User: The target is a toxin from Rhodobacterales.
Target sequence: MADPRWVIRPAARADLAAIWRYGLETWGEAQADAYADSLFALFDLLADFPEMARERSEFTPPVRIHPSGAHLVIYRLEQGCPDILRILHARQDLTAYLSE
Starting nanobody: QWQLVESGGGLVQAGGSLRLSCTASGFDVDELLMGWYRQTAGNEREWVAFIWPGGYTRYADSVEGRFTISRDNAKNTVYLQMNSLKPEDTAVYYCAADSLENRESPDFDYWGQGTPVTVSS

Reply: Every structure and outcome here reflects a computational prediction, with nothing measured in a laboratory.

User: What does D30->R/P106->Y do to the binder?

Reply: D30 in CDR1 has no steady target contact, while P106 in CDR3 rests on target P10. The pair is predicted to stabilize the complex and gives the new working design. R30 meets target W20 and forms a salt bridge with E29. Y106 lies against target R9, P10 and R13 and hydrogen-bonds to the I8 backbone. Either substitution could supply the gain.

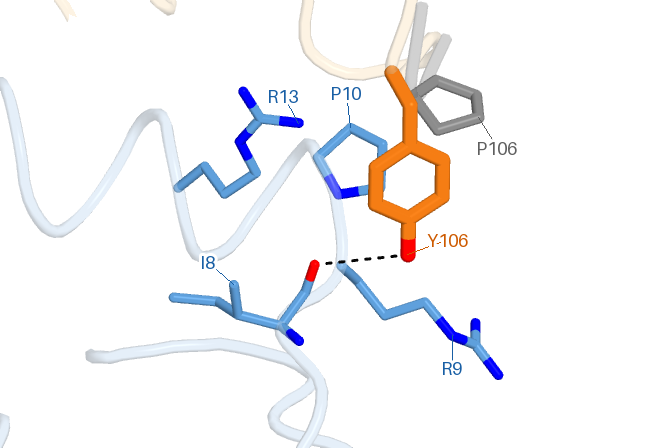
P106->Y beside target I8, R9, P10 and R13, with the old side chain gray, the new one orange and target residues blue. Each close-up shows one of several predicted models, with close polar atoms joined by dashes; the text goes by what most predictions agree on, which may be fewer bonds.

User: What about R58->K/E104->D?

Reply: R58 in CDR2 touches target W6, and E104 in CDR3 grazes P10. The ranking is essentially unchanged, so the working design stays. Both replacements preserve charge and those contacts, although binder Y106 loses its links to target I8 and R13.

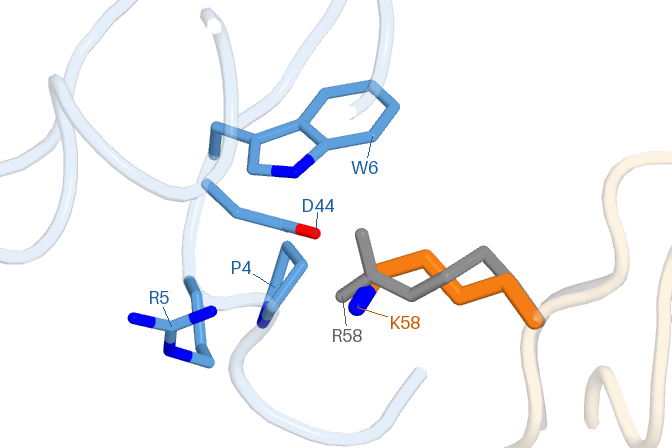
R58->K near target W6 and D44.

User: And R103->Y?

Reply: R103 in CDR3 hydrogen-bonds to the backbone of target A11, touches A11 and A14, and forms a salt bridge with D15, close to the positively charged R86. This design ranks far worse. No reliable binding pose emerges, so losing the salt bridge is only a possible cause.

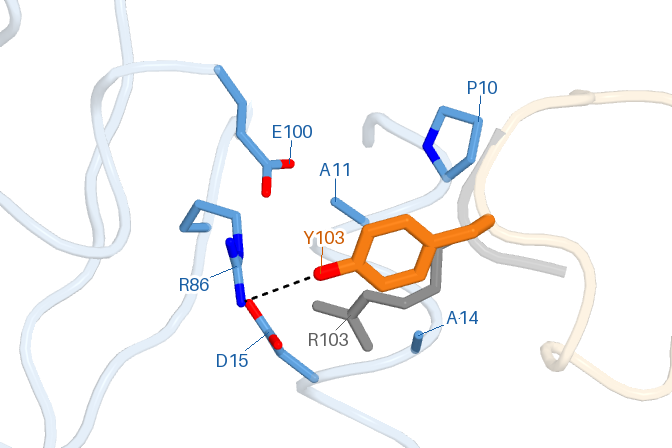
R103->Y near target A11, A14, D15 and R86.

User: How does S105->L/Y106->Q fare?

Reply: In CDR3, S105 brushes target P10, while Y106 contacts I8, R9, P10 and R13. The predicted effect is strongly negative, and the binder's placement becomes uncertain. Removing the aromatic ring may matter, but the substitutions cannot be separated.

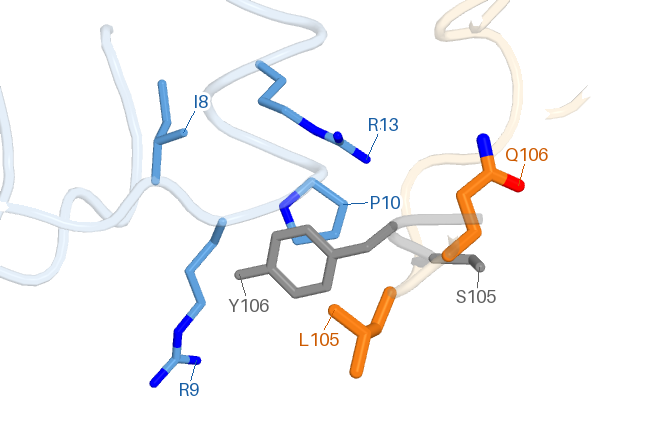
S105->L/Y106->Q beside target I8, R9, P10 and R13.

User: What happens with Y56->P/D98->E?

Reply: Y56 in CDR2 sits against target W6 and F40, and D98 in CDR3 pairs with target R13. Together the substitutions are expected to reduce affinity sharply, leaving no dependable pose. Proline might distort CDR2, or the longer acid might fit poorly.

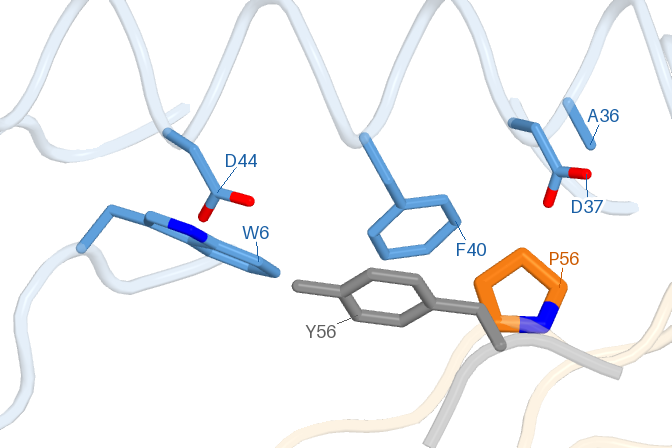
Y56->P near target W6 and F40.

User: And G54->D/L100->Y?

Reply: G54 in CDR2 skims target W20, D33 and D37, while L100 in CDR3 contacts R13 and A17. The design ranks much worse and cannot be placed confidently. An acid near target acids, or crowding by tyrosine, could be responsible.

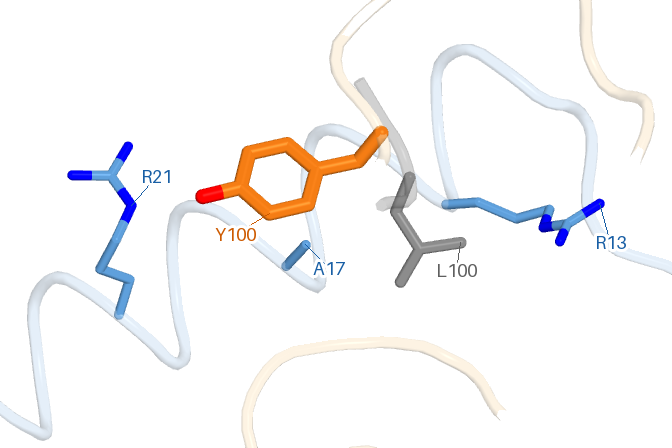
L100->Y overlaid on the earlier design's pose, near target R13, A17 and R21.

User: What does R103->Y/Y106->E give?

Reply: R103 engages target A11, A14 and D15, and Y106 covers the patch around P10. The pair is predicted to destabilize the complex greatly, with no trustworthy pose. R103->Y did that alone, so the glutamate's contribution is unclear.

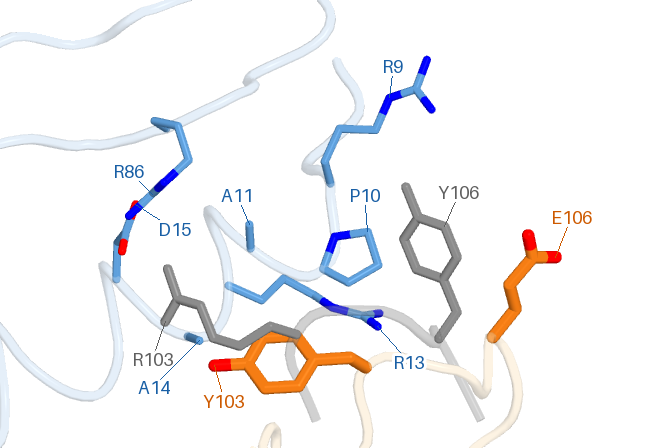
R103->Y/Y106->E near target P10, A11, R13 and D15.

User: How about E31->F?

Reply: E31 in CDR1 leans on target W20. The substitution is expected to enhance affinity and joins the working design. F31 reaches target W20, R21 and L24, probably burying more nonpolar surface. That apparently outweighs binder R30 losing W20 and binder Y106 losing I8 and R13.

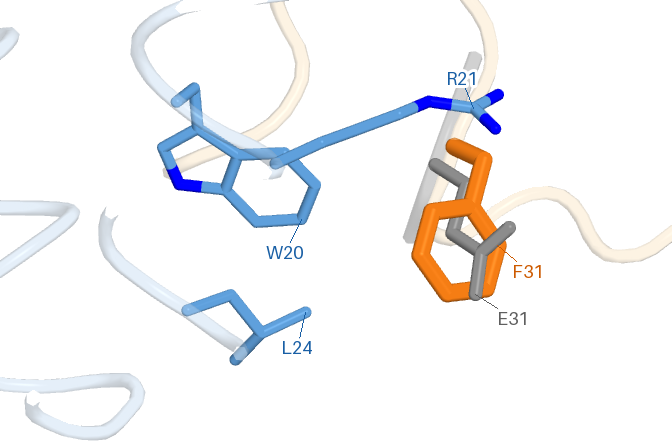
E31->F beside target W20, R21 and L24.

User: What follows from R103->E?

Reply: R103 still contacts target A11, A14 and D15, near R86. The predicted effect is negative. E103 keeps the backbone hydrogen bond to A11 and touches both alanines, but the D15 salt bridge disappears. That pairing seems to matter more than relieving repulsion from R86.

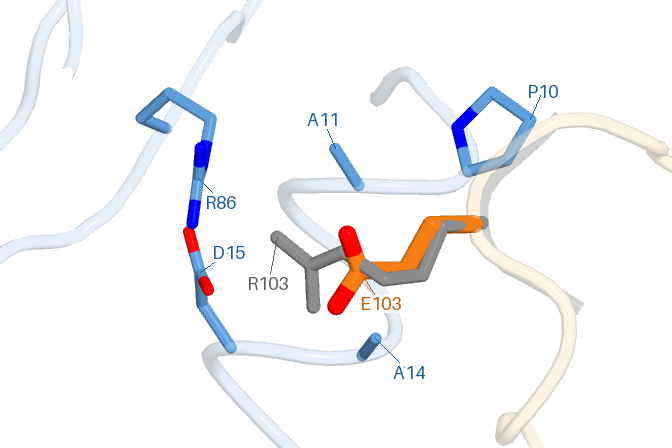
R103->E near target A11, A14, D15 and R86.

User: And W52->I/G54->E?

Reply: W52 in CDR2 nestles among target I8, R13, L16 and F40, while G54 lightly touches W20 and D33. This design ranks far worse, with its pose unresolved. Losing the large ring or adding an acid near target D33 might explain it.

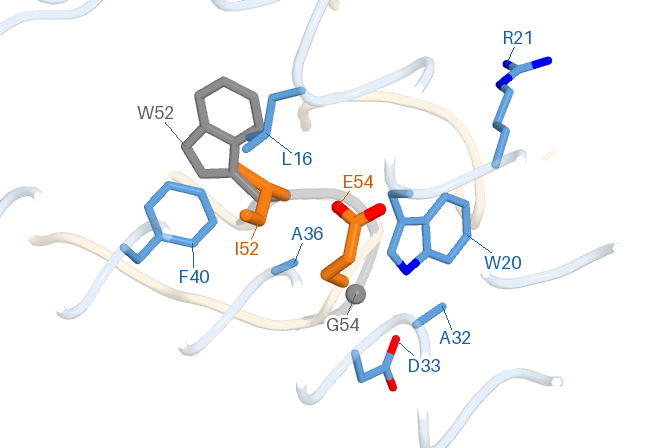
W52->I/G54->E overlaid on the earlier design's pose, near target L16, W20, D33 and F40.

User: What does R58->Q do?

Reply: R58 lies against target W6. The predicted effect is positive, and the working design takes up Q58. Glutamine retains W6. Elsewhere, binder R30 trades target L24 for W20, and binder Y106 regains R13. Since lysine brought no gain in its paired design, a neutral side chain may suit this spot, though the local contacts do not show why.

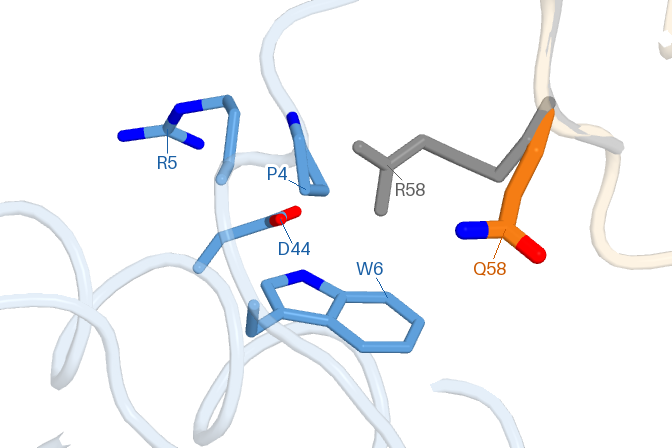
R58->Q near target R5, W6 and D44.

User: How does W52->Y compare?

Reply: W52 spans target I8, R13, L16 and F40. Tyrosine is predicted to destabilize the complex. It keeps only L16 and F40, and binder L100 loses target A17. Despite new contacts elsewhere, the smaller ring probably fills this site less well.

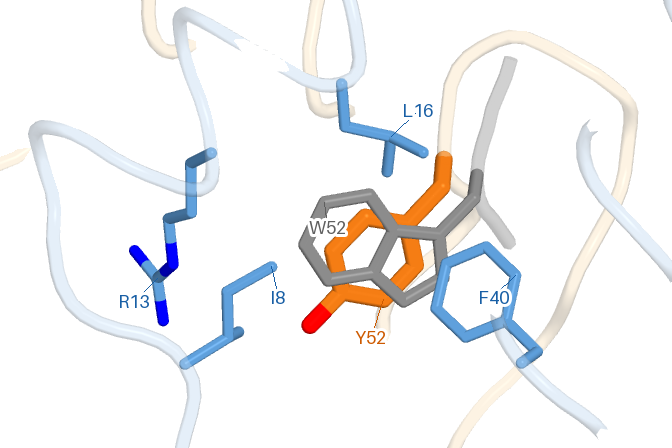
W52->Y beside target I8, R13, L16 and F40.

User: What about P53->Y?

Reply: P53 in CDR2 rests on target W20. The substitution is expected to reduce affinity greatly. Y53 touches A17 as well as W20, while target R13 gains binder partners D98 and S105 and loses Y106. These contacts do not explain the drop; proline may be holding the loop's shape.

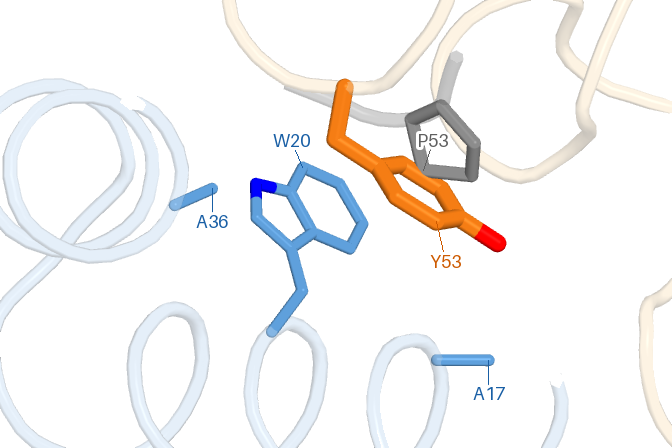
P53->Y near target A17, W20 and A36.

User: And Q58->Y?

Reply: Q58 contacts target W6. The design ranks worse. Y58 finds no steady partner, perhaps because its ring fits poorly. Binder R30 and Y106 also lose target W20 and R13 respectively, although binder D98 gains a salt bridge with R13.

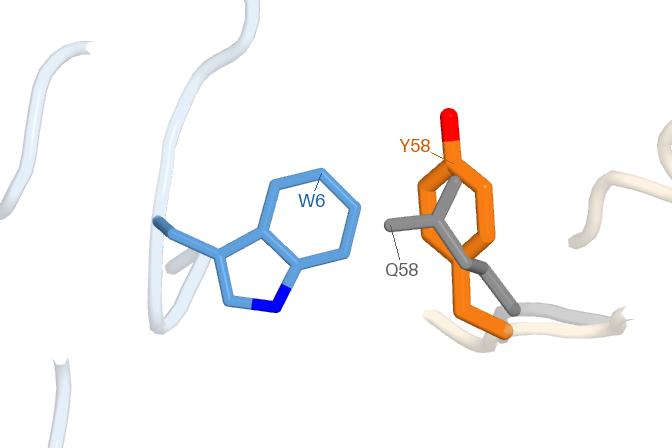
Q58->Y near target W6.

User: What does R103->Y do in the current working design?

Reply: R103 hydrogen-bonds to target A11, touches A14 and pairs with D15. The predicted effect is negative. Here tyrosine keeps the backbone-to-backbone bond and both alanine contacts, but loses the additional hydrogen bond to A11 and the salt bridge. As with glutamate, the missing positive charge is a likely cause.

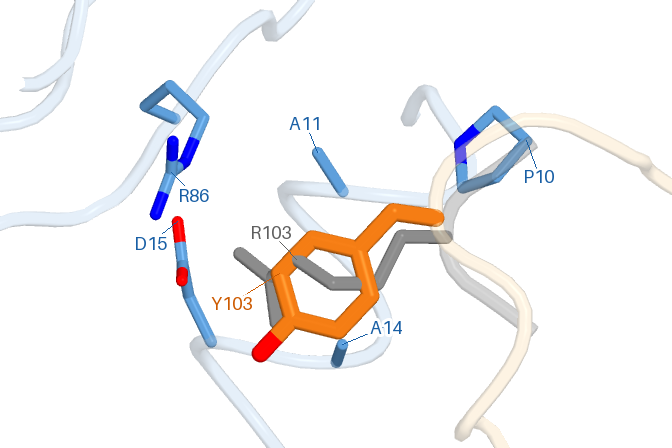
R103->Y beside target A11, A14, D15 and R86.

User: How does Y56->R fare?

Reply: Y56 touches target W6 and F40. The predicted effect is neutral, so the working design keeps tyrosine. R56 retains F40 and exchanges W6 for a salt bridge with target D44, while binder R30 loses W20. The gains and losses plausibly cancel.

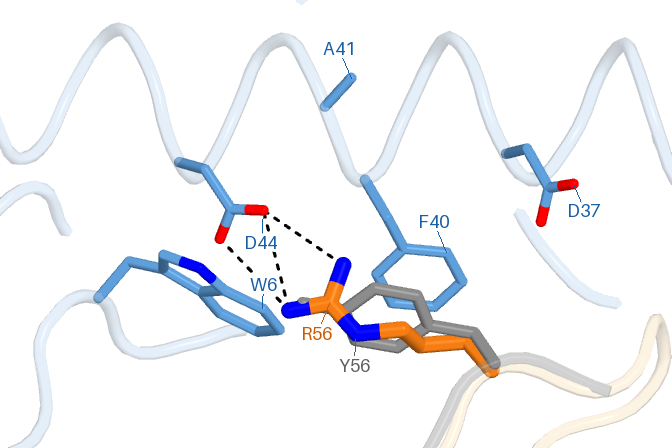
Y56->R near target W6, F40 and D44.

User: Which design is best overall, and what does this target want?

Reply: The best carries D30->R/E31->F/R58->Q/P106->Y. It ranks far better than the start and has a confidently predicted interface.
Final sequence: QWQLVESGGGLVQAGGSLRLSCTASGFDVRFLLMGWYRQTAGNEREWVAFIWPGGYTQYADSVEGRFTISRDNAKNTVYLQMNSLKPEDTAVYYCAADSLENRESYDFDYWGQGTPVTVSS

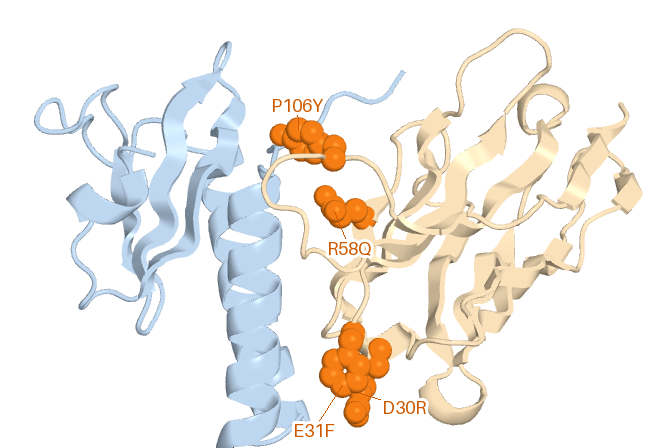
The whole final complex, with the target pale blue, the binder pale orange and side chains that differ from the start as orange spheres.

The predictions favor aromatic coverage from the binder: F31 against target W20, R21 and L24, and W52 across I8, R13, L16 and F40. They also favor binder P53 beside target W20, neutral Q58 at W6, and R103 pairing with D15. Binder R30 at target E29 and Y106 over P10 are supported only as a pair. Position 56 accepts tyrosine or arginine against target F40.

They argue against tyrosine at binder positions 52, 53 or 58, and tyrosine or glutamate at 103. Acids at 54, proline at 56, tyrosine at 100 and glutamine or glutamate at 106 also warrant caution, though each appears only alongside another substitution.